The target is the multiple antibiotic resistance protein MarR from Marinomonas, a member of a family of DNA-binding regulators. The structures and outcomes described here are all computed predictions, and none has been checked in an experiment.

Target sequence: MTLNKQQINEQLFSSIGFLLGRTNHIKDRLLDQYLAQEEITSSQVKVLLILYFMGTQRSSDISKTLSVDGSAMTRMLDRLEKKQLIKRETDLEDRRSTLIQLTEEGRIVTDRAMPFIQTAIDHLVDCLSTQEQQNLQHCLSKIVSSFPSEKFVLSK

Starting binder sequence: MLTETEQFRKDFREAAQKEGKKYQKRYDETGDPEYLIQGKELAEKLLALFLKGLKEVKKREAQ

Here is the predicted structure of the unmutated complex.
Amino acid sequence: MTLNKQQINEQLFSSIGFLLGRTNHIKDRLLDQYLAQEEITSSQVKVLLILYFMGTQRSSDISKTLSVDGSAMTRMLDRLEKKQLIKRETDLEDRRSTLIQLTEEGRIVTDRAMPFIQTAIDHLVDCLSTQEQQNLQHCLSKIVSSFPSEKFVLSK
Amino acid sequence: MLTETEQFRKDFREAAQKEGKKYQKRYDETGDPEYLIQGKELAEKLLALFLKGLKEVKKREAQ
């Protein structure tokens, strides 16, 4: 069977890359939908999860971790602080740096939010059979494992 | 006086943060932002393990 030129171009140049980006966007929209009852967004929950599992962080390090520019990060942190989910302190070792910490309420909200993350993923893949979900996981895992984090770090 | 579930949450979070501090230390020492990415990847793996462990603890506590 011979693919015509248009079919080859569609397969080679956009389908996997576009679909990965589009699927991730849909995932975040579903997460926004489920997190609305906690009055937080998918972007905000990513910050909360980092603080929950990694502890206190500099705001600039969160920005780098999530690939969000500093002004967008500042606005996001302002909203989280207004909701009393985080608190800010000046870093005594670097006064130009701000330390971000979960509050007790932030921890509680994050605990409640975590099951919604699973629910959003379940909804995303509900259109797939069990075998298709296993195949997807296998293929994505294979890709991810071919780019281990150490591969991008030159020495340890 | 924590319930079994609350104790699991606390213990898991403390262990997770201890591991995460290693990546922060490596970033602070090297300036290489890839260590922050490795920390984020750790947090994502820990989320999955946490939800699995939490389900098991809640199941035992309900019995």

The starting design is a 63-residue minibinder with two helices laid against the target. Its Phe12, Ala16, Leu46, Leu47 and Phe50 gather around the target's Phe53, while its Gln17 hydrogen-bonds to the target backbone there. To one side, binder Arg9 forms a salt bridge with target Asp111. To the other, binder Gln24, Tyr27 and Asp28 meet the target's polar stretch from Gln57 to Lys64. Every mutation is in the binder, and each mutant is compared with the baseline, the best design so far.

What happens with F12W in the first helix and E41R in the second?

Result: Predicted binding is much weaker. Binder Phe12 lay against target Phe53 and binder Glu41 hydrogen-bonded to target Ser149, but the mutant cannot be placed reliably. Either the larger ring or the reversed charge could be responsible.

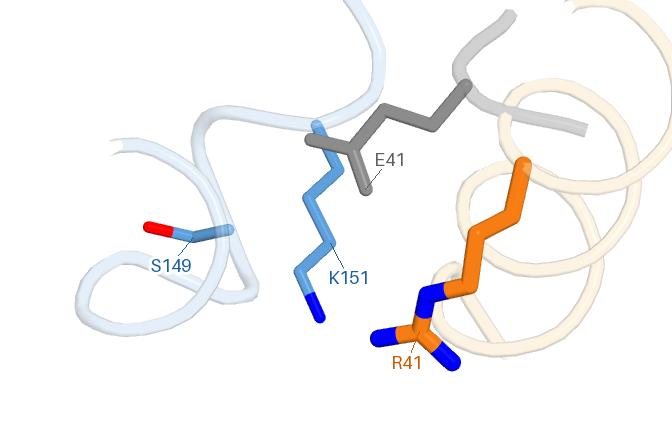
E41R near target Ser149 and Lys151, with the old side chain gray, the new one orange and target residues blue. In every panel, a dashed line is a polar contact in that particular model; the text goes by what most predictions agree on, which may be fewer bonds.

How does the design respond to D28N and L46M?

Result: It is predicted to bind more weakly. Binder Asn28 hydrogen-bonds to target Arg58 where aspartate made a salt bridge, and binder Met46 keeps leucine's contact with target Phe53. Binder Glu34 also leaves target Phe152. Losing the charge pair may cost more than is gained by removing a negative charge near target Asp61.

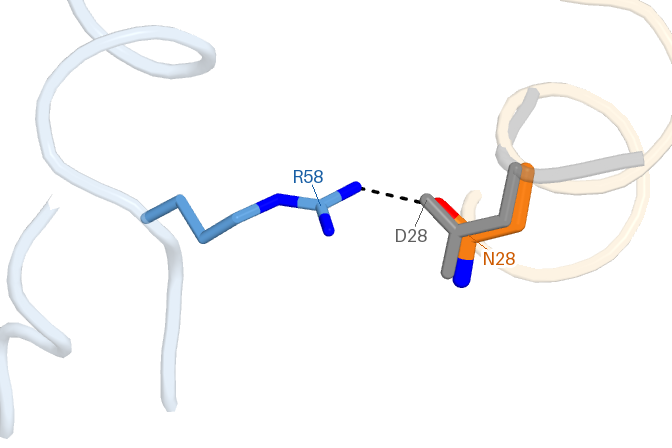
D28N beside target Arg58.

What about K21Q together with I37R?

Result: Predicted binding is stronger, and this mutant becomes the baseline. Binder Lys21 had no lasting contact, whereas Gln21 hydrogen-bonds to the backbone of target Met54. Binder Arg37 gives up isoleucine's contact with target Thr65 and just reaches Ser149, and binder Glu34 again leaves target Phe152. The new hydrogen bond is a plausible benefit, though the mutations were not tried separately.

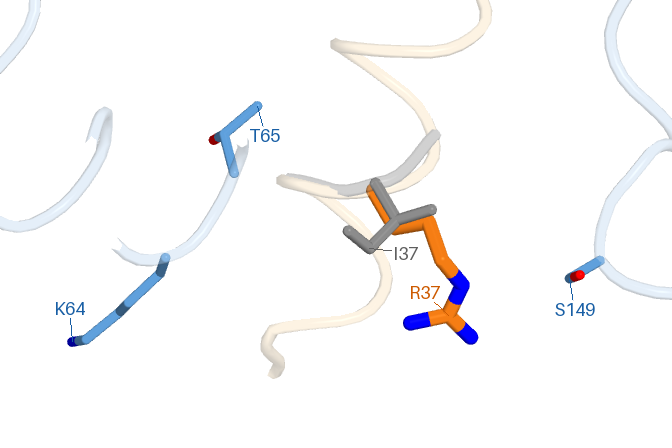
I37R with target Lys64, Thr65 and Ser149.

What follows from L42Y and L47Y, both in the second helix?

Result: The predicted effect is strongly negative. Binder Tyr42 meets target Met54 more fully than leucine did, and binder Tyr47 keeps the contacts with target Leu49, Phe53, Met114 and Ile117. Binder Gln21 gains a hydrogen bond to the backbone of target Thr56, while binder Leu51 loses target Met114. These changes hardly explain so large a drop, but a rigid ring with a hydroxyl may sit poorly in this oily patch.

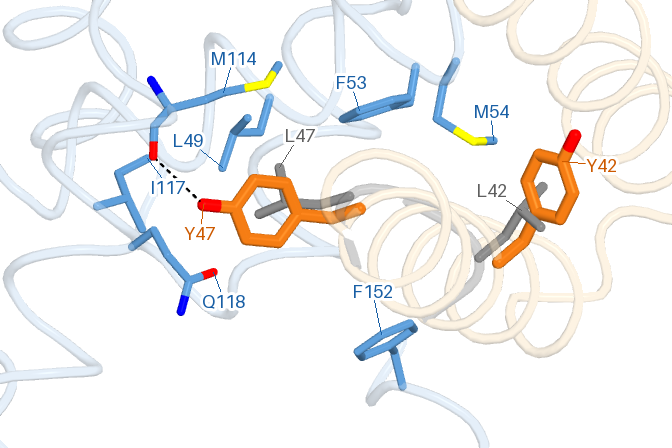
L47Y and L42Y among target Leu49, Phe53, Met54, Met114 and Ile117.

Farther along that helix, how do F50R and L51T fare?

Result: The mutant is predicted to bind far more weakly. Binder Arg50 forms a salt bridge with target Asp111 and still touches Met114, but loses Phe53. Binder Thr51 abandons target Met114 and only grazes Gln118, and binder Leu47 loses target Leu49. A new charge pair apparently cannot replace this much hydrophobic contact.

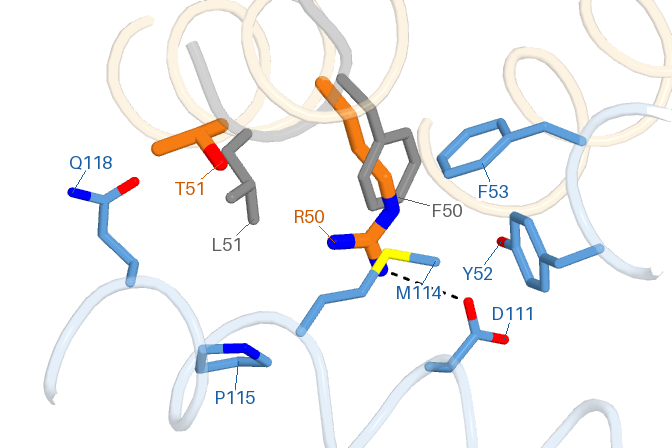
F50R and L51T near target Phe53, Asp111, Met114 and Gln118.

What is the effect of A16G with E34Q?

Result: Predicted binding is much weaker. Binder Ala16 rested against target Phe53, which glycine scarcely reaches. Binder Glu34 only brushed target Ser149, and glutamine has no stable partner. Glycine seems the likelier cause, since it removes a contacting methyl group and tends to loosen helices.

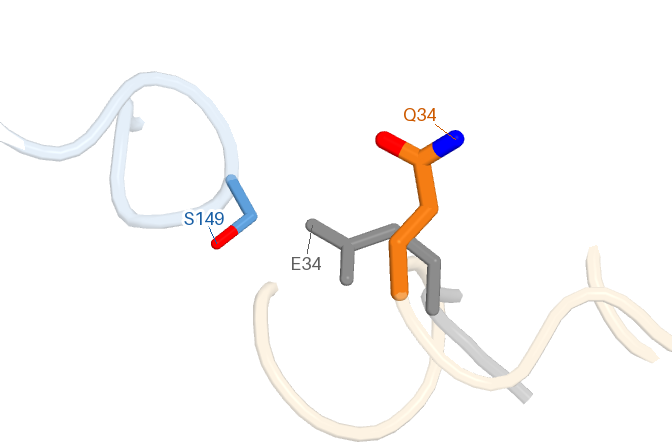
E34Q near target Ser149.

How do Q17L and Y23W, both in the first helix, compare with the baseline?

Result: The pair is predicted to be very harmful. Binder Gln17 hydrogen-bonded to the backbone of target Tyr52 and Phe53 and lay along Phe53 to Gly55; leucine retains only contact with Met54. Binder Arg13 picks up the Tyr52 bond, but binder Gln24 loses its bond to target Asp61. Binder position 23 makes no lasting target contact with either ring, which points toward the lost glutamine.

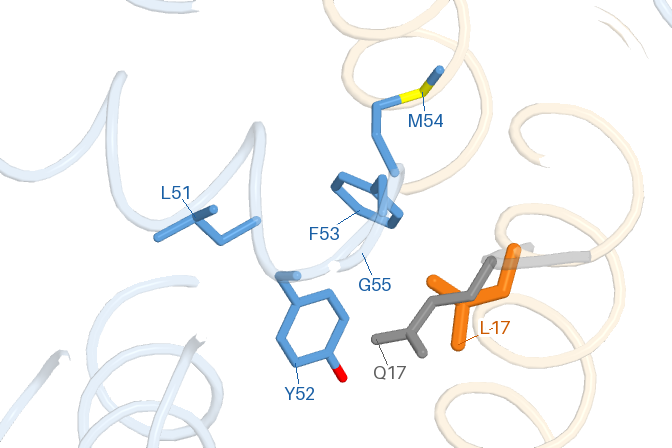
Q17L beside target Tyr52, Phe53, Met54 and Gly55.

Near the start of that helix, what do R9L and F12Y do?

Result: Predicted binding is far weaker, and the mutant has no dependable placement. Leucine cannot make binder Arg9's salt bridge with target Asp111, and tyrosine adds a hydroxyl to the ring that met target Phe53. Either could matter.

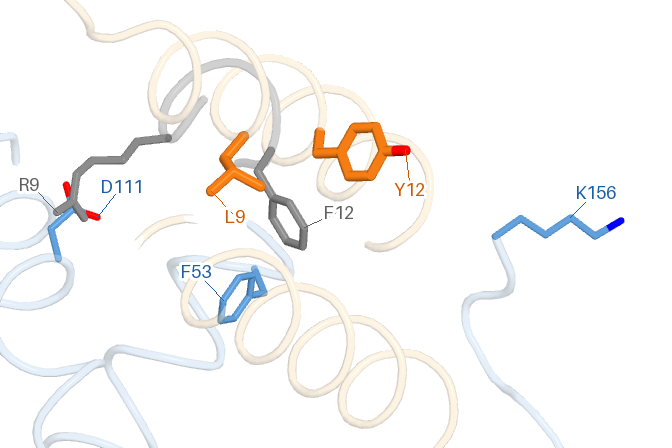
R9L and F12Y, laid onto the earlier design's pose, near target Phe53 and Asp111.

What comes of G20F and E41D?

Result: The predicted effect is strongly negative, with no clear bound arrangement. Binder Gly20 lightly touched target Met54, while binder Glu41 has no regular partner in this baseline. A phenyl ring may not fit where glycine sat, although aspartate is also a poorer helix former than glutamate.

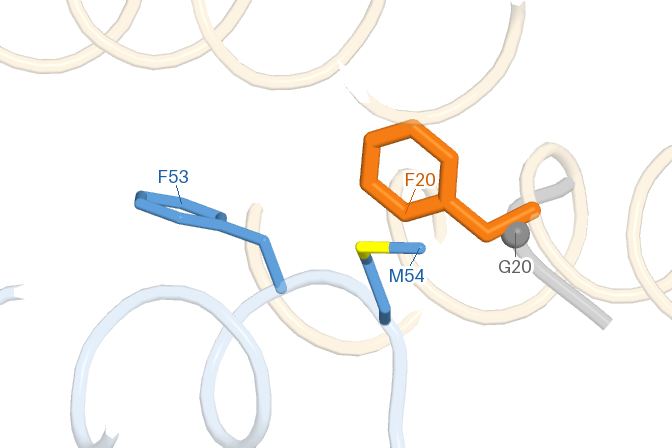
G20F near target Phe53 and Met54.

And if the mutations are G20I and G39V?

Result: This mutant is also predicted to bind much more weakly, and its position is uncertain. Both binder glycines just skimmed target Met54. Branched side chains could crowd that residue or push the binder's helices apart.

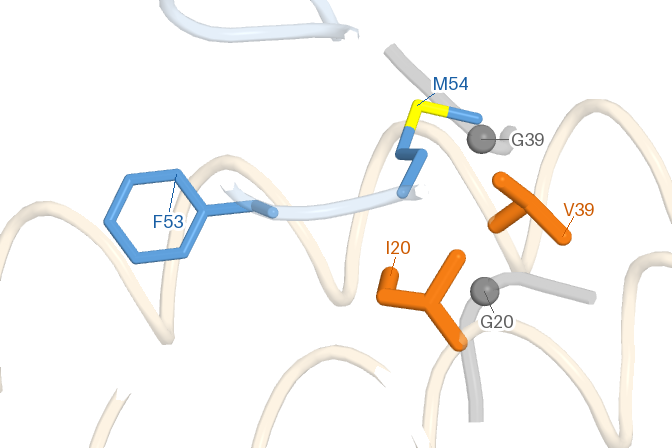
G20I and G39V near target Phe53 and Met54.

How does Y27R paired with F50H turn out?

Result: Predicted binding is much weaker, and no trustworthy complex emerges. Binder Tyr27 lay against target Asp61 and hydrogen-bonded to Lys64, while binder Phe50 covered target Phe53 and Met114. Arginine might be repelled by target Lys64 and Arg58, and histidine is a more polar partner for the hydrophobic patch.

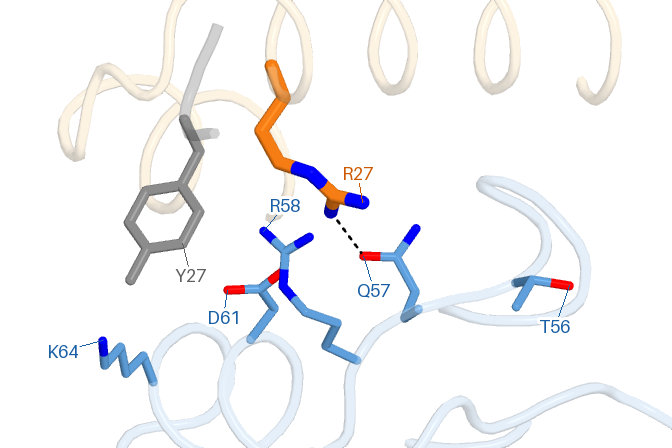
Y27R near target Arg58, Asp61 and Lys64.

What do Q17Y and L36R bring?

Result: They are predicted to be very harmful, leaving the binding arrangement unresolved. Tyrosine replaces the binder amide that reached the backbone of target Tyr52. Arginine brings a positive charge where binder Leu36 lay against target Asp61 and Lys64. Either swap could upset the fit.

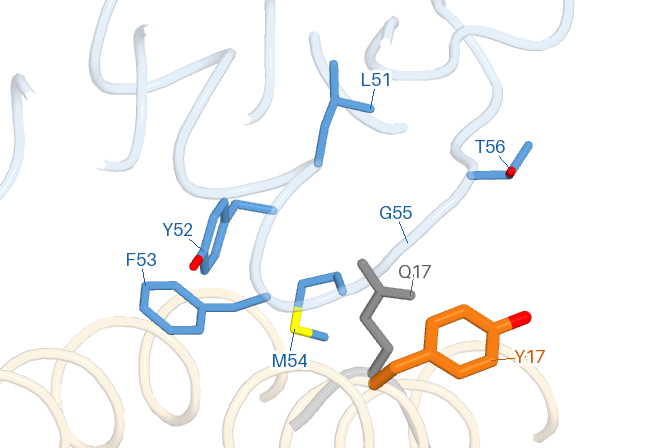
Q17Y, laid onto the earlier design's pose, beside target Tyr52, Phe53, Met54 and Gly55.

What changes with Y23G and L36E?

Result: Predicted binding is again far weaker, without a reliable placement. Binder Tyr23 had no lasting target contact, but glycine could destabilize its helix. Binder Glu36 would bring a negative charge near target Asp61. Both charges have now fared badly here, suggesting a preference for leucine's nonpolar surface, though each came with another mutation.

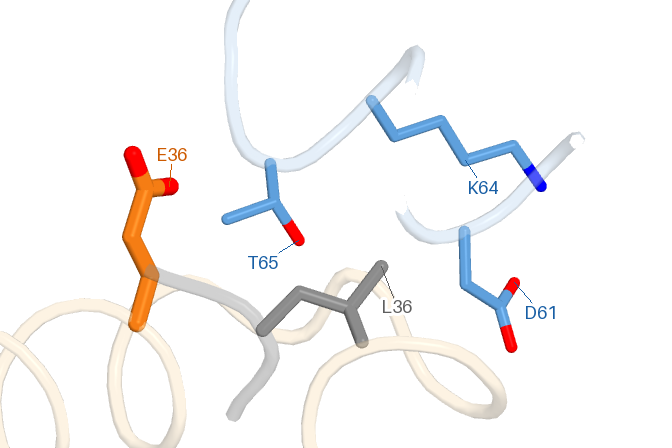
L36E, laid onto the earlier design's pose, near target Asp61, Lys64 and Thr65.

How does the binder respond to A16D and L49R?

Result: It is predicted to bind much more weakly, and where it sits is unclear. Binder Leu49 had no persistent target contact, whereas binder Ala16 touched target Phe53. Aspartate there would probably bury a charge against the ring, an expensive arrangement.

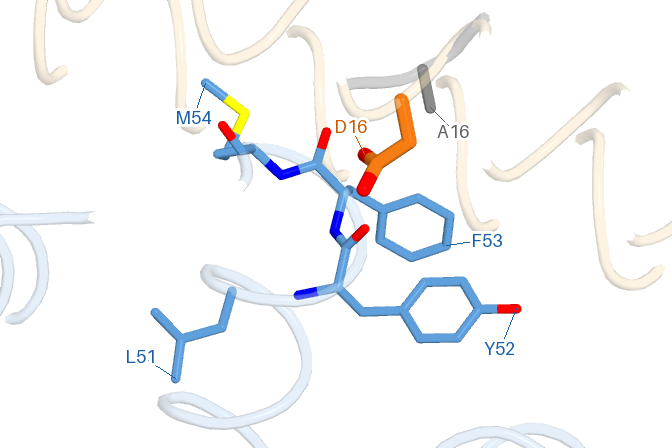
A16D, laid onto the earlier design's pose, beside target Tyr52, Phe53 and Met54.

What about F12H and A16Y, a helical turn apart?

Result: The predicted effect is strongly negative, and the binder finds no convincing position. Both original residues touched target Phe53. Histidine offers it a less hydrophobic ring, and tyrosine may be too large for alanine's space.

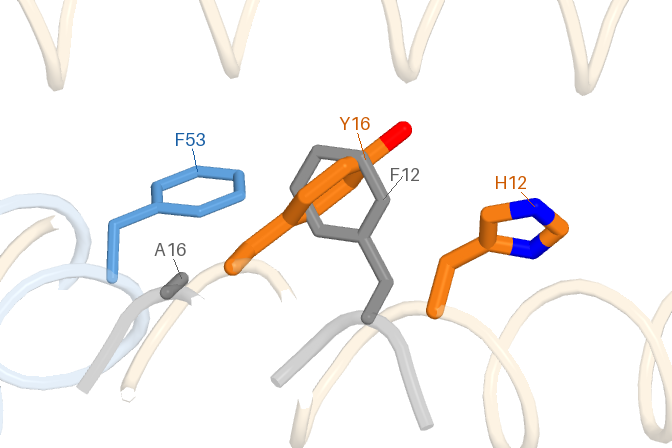
A16Y and F12H around target Phe53.

What happens with A16S and A43V?

Result: Predicted binding is much stronger, and both mutations join the baseline. Binder Ser16 stays small and keeps the contact with target Phe53. Binder Ala43 touched only target Met54, but valine also reaches target Leu49 and Phe53. Filling that hydrophobic space is a plausible source of the gain, though serine's share is unknown.

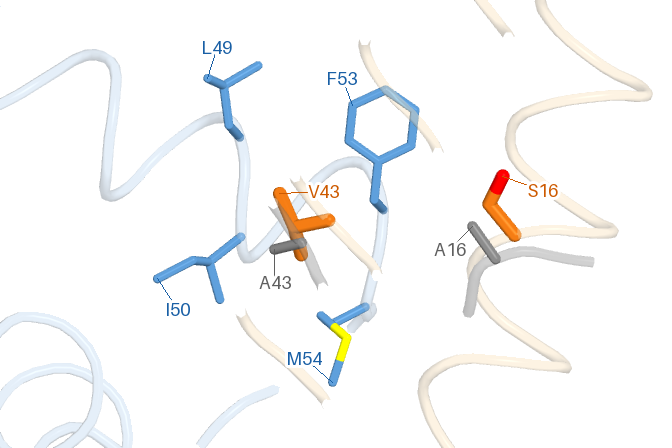
A43V and A16S with target Leu49, Ile50, Phe53 and Met54.

From this baseline, what do Q17M and K40S do?

Result: The mutant is predicted to bind more weakly. Binder Met17 keeps the backbone-to-backbone bond with target Phe53 and touches Met54 and Gly55, but cannot make glutamine's bond to Tyr52. Binder Ser40 scarcely reaches target Thr65, which lysine lay against, and binder Gln24 loses its bond to target Gln57. New bonds from binder Arg13 and Ser16 to the target backbone, and contact between binder Val43 and target Ile50, apparently do not compensate.

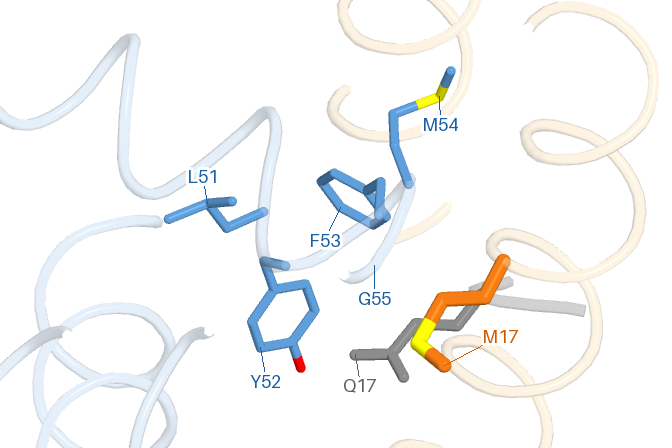
Q17M beside target Tyr52, Phe53, Met54 and Gly55.

How do S16D and the loop mutation D32F fare?

Result: Predicted binding is far weaker, with no well-defined complex. Binder Asp32 had no regular target partner, while binder Ser16 touched target Phe53. Aspartate at 16 has now appeared in two poor mutants with different companions, which strengthens the case against a negative charge beside that ring.

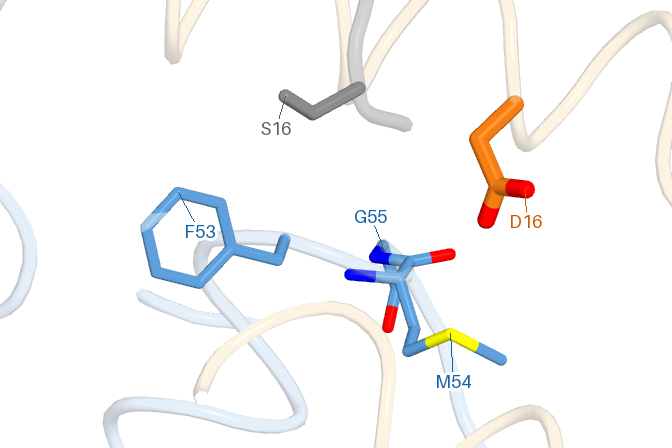
S16D, laid onto the earlier design's pose, near target Phe53, Met54 and Gly55.

What is the outcome of R9Q with V43L?

Result: The predicted effect is negative. Binder Gln9 trades the salt bridge with target Asp111 for a hydrogen bond to its backbone. Binder Leu43 keeps target Phe53 and Met54 but touches Ile50 instead of Leu49. Binder Ser16 and Gln17 gain bonds to the target backbone and binder Leu42 meets target Met54, yet binder Gln17 loses packing with target Phe53 and binder Leu47 loses target Met114. The missing charge pair or the shifted packing could explain the decline.

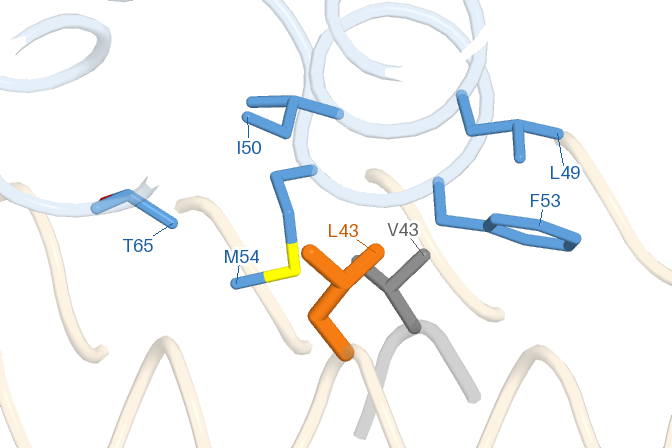
V43L among target Leu49, Ile50, Phe53 and Met54.

The best design overall carries A16S, K21Q, I37R and A43V, and is predicted to bind much more tightly than the start. Its interface is modelled with confidence, and in it binder Arg37 hydrogen-bonds to target Ser149.

Final binder sequence: MLTETEQFRKDFREASQKEGQKYQKRYDETGDPEYLRQGKELVEKLLALFLKGLKEVKKREAQ

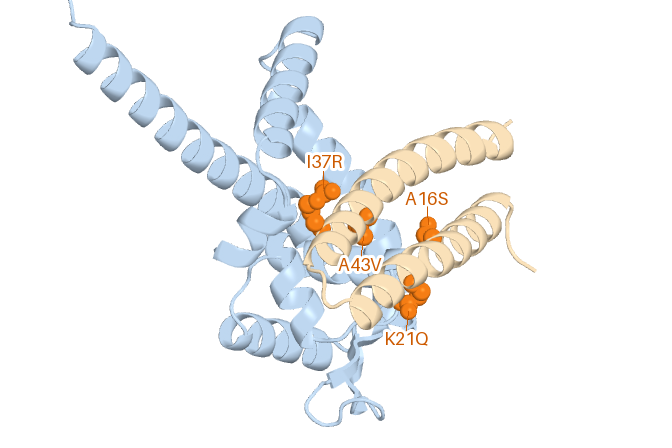
The final complex, with the target pale blue, the binder pale orange and the side chains that differ from the start as orange spheres.

Because the mutations came in pairs, preferences at single positions remain inferences. The predictions favor a close hydrophobic fit around the target's Leu49, Phe53, Met54 and Met114, supplied by binder Phe12, Val43, Leu46, Leu47, Phe50 and Leu51. They favor a small, uncharged side chain at binder position 16, such as serine, and glycine at 20 and 39.

Around that center, they favor binder Gln17 and Gln21 for hydrogen bonds to the target backbone, and binder Arg9 and Asp28 for salt bridges with target Asp111 and Arg58. Binder Gln24, Tyr27, Leu36 and Lys40 cover the target's surface from Gln57 to Thr65. The predictions argue against charges or polar rings in the hydrophobic patch, bulk where the helices sit close to the target, new glycines within the helices, and giving up the salt bridges or the Gln17 amide.